Researcher: The target is a carrier domain-containing protein from Bacillota: MTDVKDFVYETVAKAFGIPVAKVNDQLNLLADLDAKSTNYFPIINDIDDEYDLDLQYQEFRTRCTTVGDIIKLVEEEI

The starting antibody Fv, numbered sequentially along each chain: VH: EVKLQESGPSLVKPSQTLSLTCSVTGDTSKVRSVSWIRQFPGNRLEYMGFVSLTGDTYYNPSLKSRISITRDTSKNQYYLDLNSVTTEDTAVYYCANRRMYYWGQGTTVTVSS VL: DIELTQSPATLSVTPGNSVSISCRASQSLSEGGGDLNLFWYQQKSHESPRLLIKYNSELFSGIPSRFSGSGSGTDFTLSINSVETEDLAVYFCQQSFEYPRTFGGGTKLEIK

Predicted starting complex, target first:
Amino acid sequence: MTDVKDFVYETVAKAFGIPVAKVNDQLNLLADLDAKSTNYFPIINDIDDEYDLDLQYQEFRTRCTTVGDIIKLVEEEI
Amino acid sequence: EVKLQESGPSLVKPSQTLSLTCSVTGDTSKVRSVSWIRQFPGNRLEYMGFVSLTGDTYYNPSLKSRISITRDTSKNQYYLDLNSVTTEDTAVYYCANRRMYYWGQGTTVTVSS
Amino acid sequence: DIELTQSPATLSVTPGNSVSISCRASQSLSEGGGDLNLFWYQQKSHESPRLLIKYNSELFSGIPSRFSGSGSGTDFTLSINSVETEDLAVYFCQQSFEYPRTFGGGTKLEIK
């Protein structure tokens, strides 16, 4: 099973076109990464495929302000 | 990689409870949740619901309070109970992983007197 | 609930010709990039559904490249290029934009 932190980092890096080395738990999706509406389902879908989840879009949008928040959400689901 | 298999009775009388088991084998680490789907005569597919690893459930409002989906993670088994069945519940019942990428073979259940 | 309407209901084709199957959603799936969450399944007689296309346009593992998917918003298409006799089946679209997950009514592909 892929480590959640490592996988979320790679997924965020891919979604925003940045090197994984620049990703950390404190990065803010809106403020630091300029997340657009279209950035969310690609992240959700990759996570869902890796861990056999089916995350709700609205919960993700409201709970996941930072990369660390994504990691916490995923860890609670597995 | 992962394999799902439905089992249970093929004939159930009206007003009884339909009880099915989904057994998950193979790479079980990839299945956190199981969805149940049924297919009516005439091909229409209906998503029934899921149970998550944490025990949370979702049930399609179309089934109201008649449905219960449970699990036994120590056995990698998932269970569907559908109460108070009628002939309209006659269908092929499938289990699948939550994303519905991998489906069982299906089990035909007929509700008849 | 998001209703998915497929057309045509039945389609007859000569092997070697190409076909397209339409799936129309009762509301736009575009929020959040959610029109990625449209899937296509094939079901042959006496078999369970088999995933063909995930995330609108991504070919699932082991599926021939003659199958492809496209679309956005409310309108999605499954294309089968150069239909083969083994493609005789019913085809379903399915959305994972919101719960409950819903399926189209199916399109039966018949081979002439």

Modeller: All structures and binding effects here are computed rather than measured.

Researcher: Is the light G32L/Y55F version a better binder than the starting reference?

Modeller: No, it is predicted to be poorer. In CDR-L1, leucine reaches target Y57 and Q58 but loses glycine's backbone hydrogen bonds with S37 and F41. In CDR-L2, phenylalanine lacks tyrosine's hydroxyl and forfeits hydrogen bonds to target N45 and D49. Either loss could be responsible.

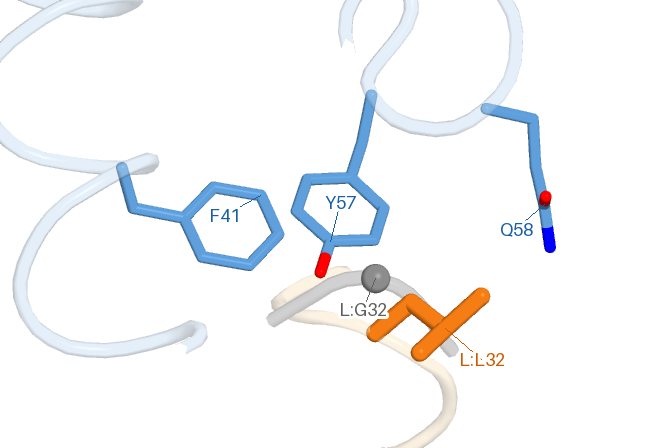
Light G32L near target F41, Y57 and Q58, with the old side chain gray, the new orange and target residues blue. These views use one predicted model apiece and draw its polar contacts as dashes; the description keeps to bonds found in a majority of the models.

Researcher: What does heavy L53M/Y101K do to binding?

Modeller: Decline, as predicted. Methionine in CDR-H2 keeps leucine's contact with target I78. The CDR-H3 tyrosine rests against target D49 and hydrogen-bonds to it, whereas lysine, despite its complementary charge, bonds only to that residue's backbone.

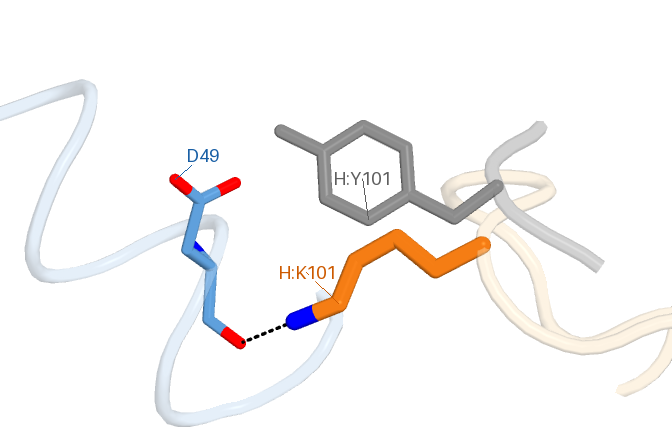
Heavy Y101K beside target D49.

Researcher: How does heavy Y101W with light G33F affect the bound state?

Modeller: It is strongly destabilised in the prediction, with no reliable pose. Tryptophan removes the hydroxyl available to target D49, while phenylalanine adds bulk where glycine grazes target S37, T38 and F41. Their effects cannot be separated.

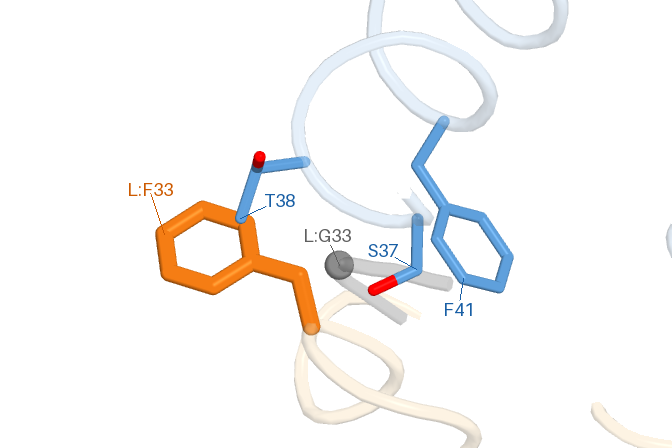
Light G33F near target S37, T38 and F41.

Researcher: Does heavy V31H with light G32W improve complementarity?

Modeller: No, predicted binding is about unchanged. Histidine in CDR-H1 hydrogen-bonds to target D52, which valine only brushes, but neighbouring heavy R32 loses its hold there. Tryptophan trades glycine's backbone bonds for contact with target Y57. Gains and losses may cancel.

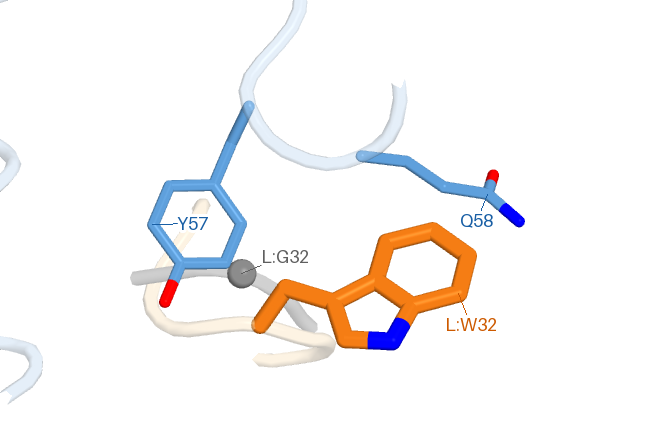
Light G32W near target Y57 and Q58, with the old binder overlaid on the new pose.

Researcher: How does heavy R98K/R99V affect the favourability of binding?

Modeller: The computed favourability falls sharply, and no dependable pose emerges. In CDR-H3, heavy R98 lies against target L53 and D54, while heavy R99 forms salt bridges with D48 and D54. Valine cannot replace those bridges, a plausible cause, though the lysine may contribute.

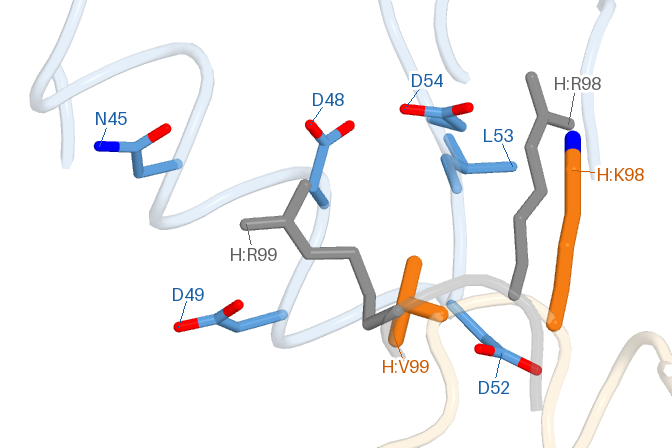
Heavy R98K/R99V near target D48, D49, D52 and D54.

Researcher: Is heavy R99V with light G33F a better binder than the reference?

Modeller: No, it is predicted to be far poorer, again without a trustworthy pose. Valine removes the same bridging charge, and phenylalanine may crowd the target helix around T38. Neither substitution is tested alone, so blame stays uncertain.

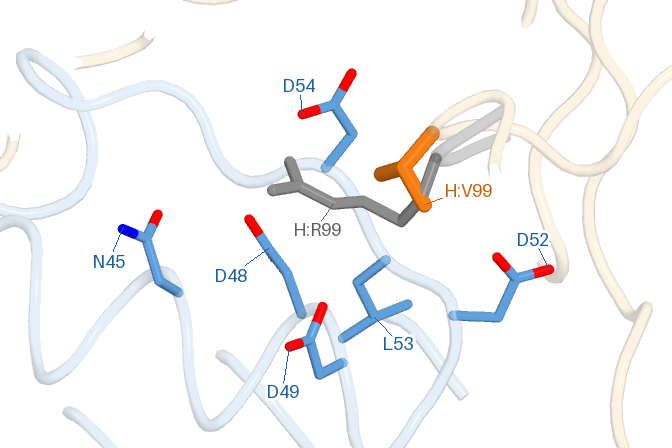
Heavy R99V near target D48 and D54, with the variant overlaid on the earlier pose.

Researcher: What is the binding consequence of heavy T54L?

Modeller: Essentially none is predicted. Threonine in CDR-H2 skims target E76, while the longer leucine settles against E77 and I78. Hydrogen bonds shift elsewhere, and the extra packing at the target's C-terminus brings no apparent net benefit.

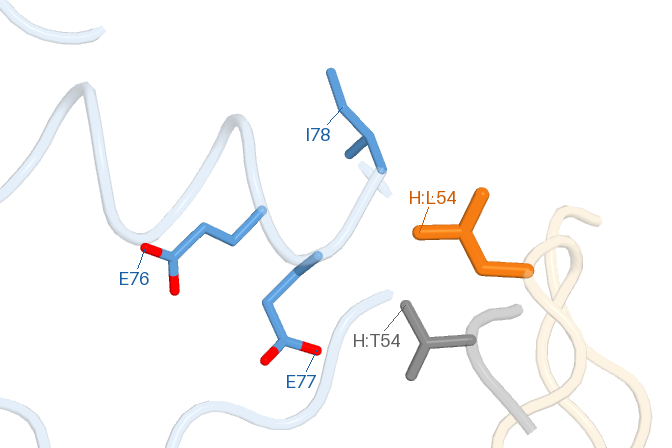
Heavy T54L beside target E76, E77 and I78.

Researcher: What happens to the bound state with heavy R99Y and light R101K?

Modeller: It is greatly destabilised in the model, leaving no credible pose. Both arginines form salt bridges with target D54, the light one from CDR-L3. Tyrosine is uncharged and lysine offers fewer hydrogen-bonding directions, so the pair probably serves this acidic patch poorly.

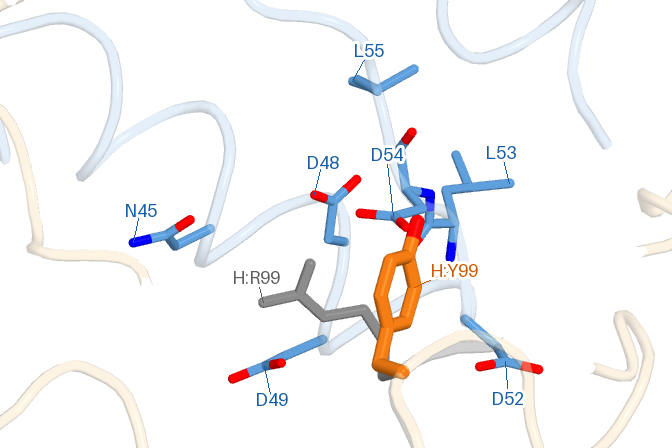
Heavy R99Y near target D48 and D54, with the variant overlaid on the earlier pose.

Researcher: Does light E31L improve complementarity?

Modeller: Yes, predicted binding improves, and this becomes the reference. Glutamate in CDR-L1 touches target Y57, while leucine contacts both Y57 and F41. A hydrophobic side chain probably suits these rings better, and it removes a negative charge facing an acidic target.

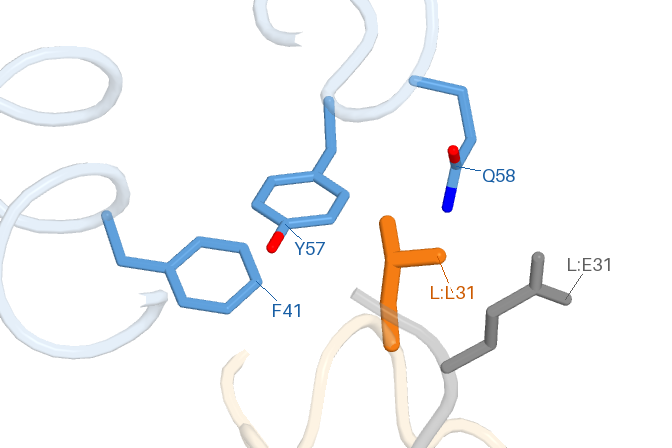
Light E31L near target F41 and Y57, with the old binder overlaid on the new pose.

Researcher: How does light L31D/Y55N affect favourability?

Modeller: It is predicted to drop steeply. Aspartate keeps target F41 but loses Y57 and restores the negative charge. Asparagine hardly reaches target N45 and gives up tyrosine's packing and hydrogen bond at D49. Both changes could hurt.

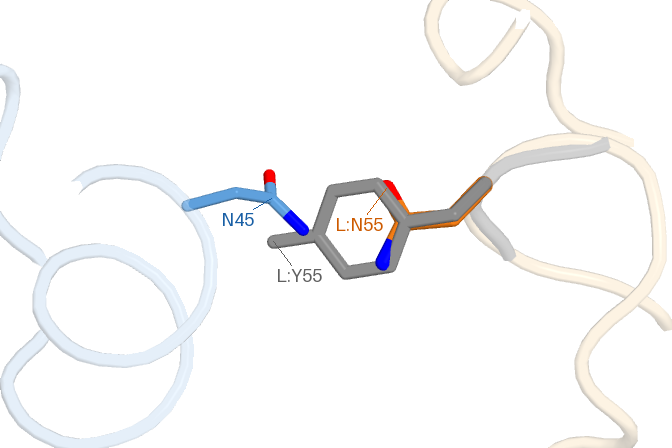
Light Y55N near target N45, with the old binder overlaid on the new pose.

Researcher: Is heavy S33R a better binder than the reference?

Modeller: No, it is expected to be much poorer. The CDR-H1 serine makes a backbone hydrogen bond to target D52. Arginine loses it and only grazes target D52, L53, D54 and E77. Positive charge alone seems insufficient when the side chain finds no salt bridge.

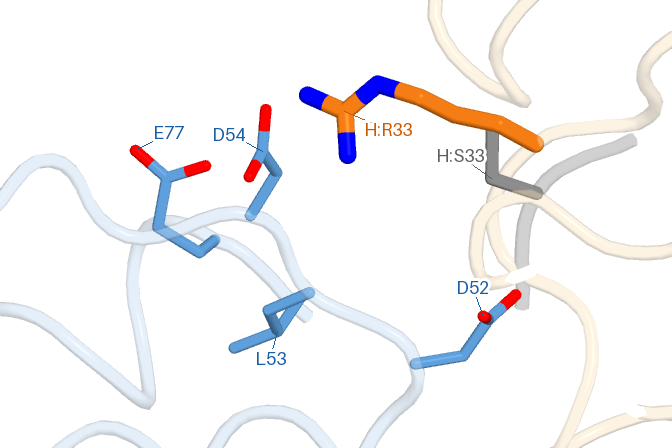
Heavy S33R near target D52, L53, D54 and E77.

Researcher: Briefly, what does light L36F/Y55E do to binding?

Modeller: A large predicted decline. Phenylalanine in CDR-L1 contacts target F41 just as leucine does. Glutamate keeps target N45 but loses D49, whose charge it would repel. That is the likelier cause, though the trial does not isolate it.

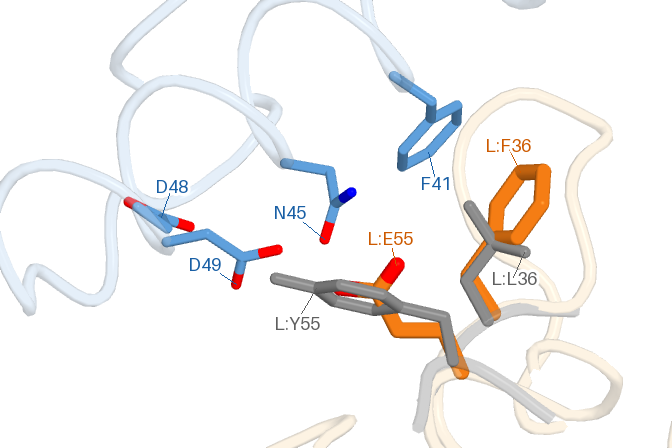
Light L36F/Y55E near target F41, N45, D48 and D49.

Researcher: How does heavy R98G with light N37R affect the bound state?

Modeller: It is predicted to be stabilised, making this the reference. Glycine gives up arginine's packing on target D52 and salt bridge with D54, but keeps the backbone bond to D52. In CDR-L1, where asparagine has no lasting contact in the preceding reference, arginine hydrogen-bonds to target N45 and bridges D48 and D54. The credit cannot be divided.

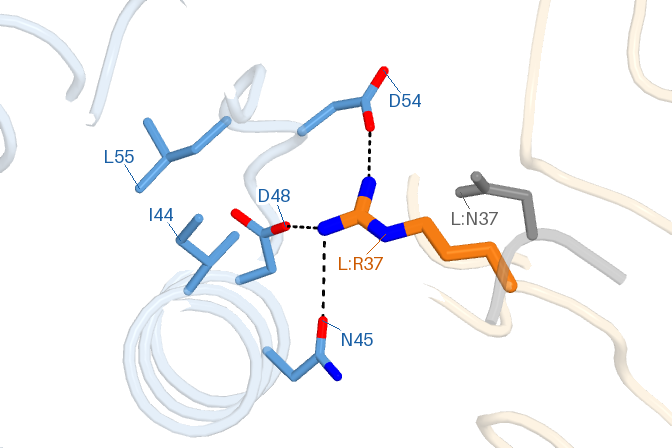
Light N37R near target N45, D48 and D54.

Researcher: Does light G34V/R37N improve complementarity?

Modeller: Yes, modelled binding improves, and this is the new reference. Valine in CDR-L1 sits against target F41, which glycine only skims, and light L36 regains contact with that ring. Restoring asparagine removes the arginine's hydrogen bond and salt bridges, so those appear dispensable. Hydrophobic cover of F41 may explain the gain, but valine is not tested alone.

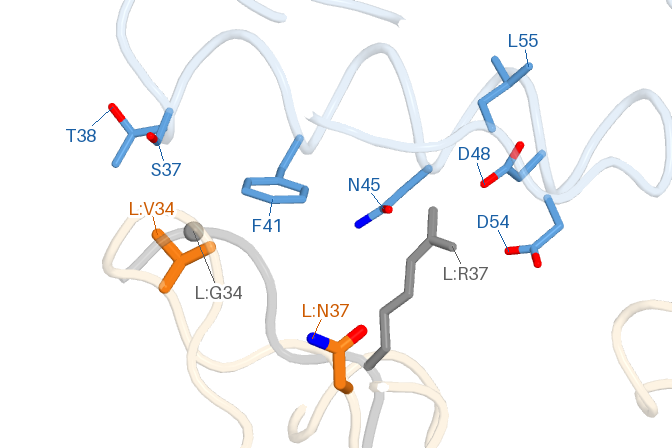
Light G34V/R37N near target F41, N45, D48 and D54.

Researcher: How does heavy S33R with light K54P affect favourability?

Modeller: It goes down in the prediction. This time arginine keeps the backbone bond to target D52, yet again forms no salt bridge. Proline removes the framework lysine's bridge to target D49. Either substitution may contribute.

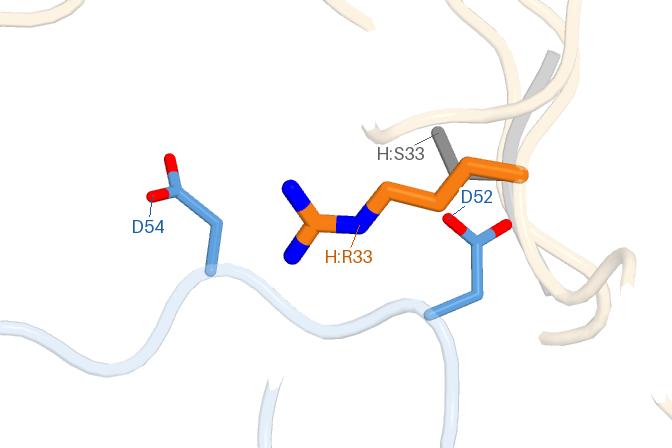
Heavy S33R near target D52 and D54.

Researcher: Is light Y55K/Y99V a better binder than the reference?

Modeller: No, it is predicted to be far poorer, with no convincing pose. Lysine replaces the ring lying against target N45 and D49, and valine cannot make the CDR-L3 tyrosine's hydrogen bond to target D54. Losing either may matter.

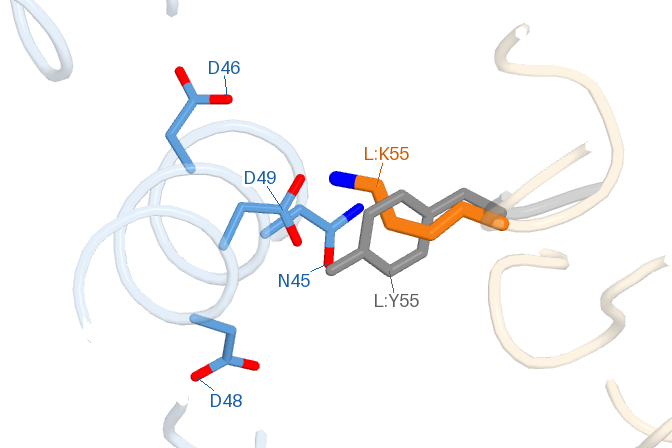
Light Y55K near target N45 and D49, with the variant overlaid on the earlier pose.

Researcher: Which design is best overall?

Modeller: The one carrying heavy R98G and light E31L/G34V, which has a confidently modelled interface and is predicted to bind far better than the start: VH: EVKLQESGPSLVKPSQTLSLTCSVTGDTSKVRSVSWIRQFPGNRLEYMGFVSLTGDTYYNPSLKSRISITRDTSKNQYYLDLNSVTTEDTAVYYCANGRMYYWGQGTTVTVSS VL: DIELTQSPATLSVTPGNSVSISCRASQSLSLGGVDLNLFWYQQKSHESPRLLIKYNSELFSGIPSRFSGSGSGTDFTLSINSVETEDLAVYFCQQSFEYPRTFGGGTKLEIK

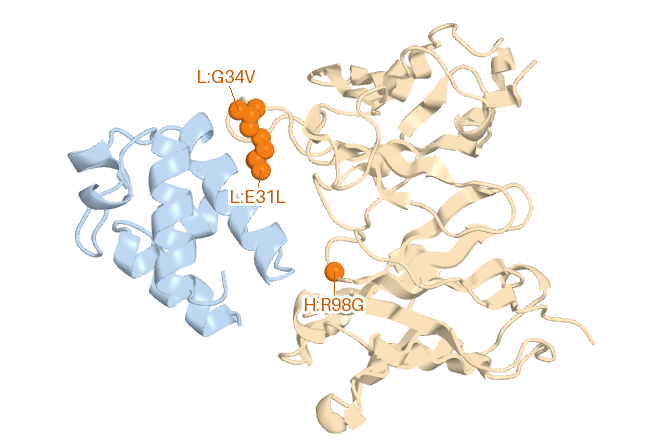
The final complex, with the target pale blue, the binder pale orange and side chains differing from the start as orange spheres.

Researcher: What does this target want from a binder?

Modeller: The predictions favour hydrophobic cover for its aromatic patch: light L31, V34 and L36 against target F41, with light L31 also reaching Y57.

Its acidic patch appears to want well-placed charges and hydrogen bonds. Heavy R99 bridges target D48 and D54, light R101 and Y99 also engage D54, and light K54, light Y55 and heavy Y101 hold D49. Target D52 takes hydrogen bonds from heavy N97 and the backbones of heavy R32, S33 and G98, the last showing that a side chain is unnecessary there.

The predictions argue against arginine at heavy 33 and acidic residues at light 31. Every variant replacing heavy R99, heavy Y101, light Y55 or light G33 also fares worse, although always alongside another substitution, so those residues are best kept.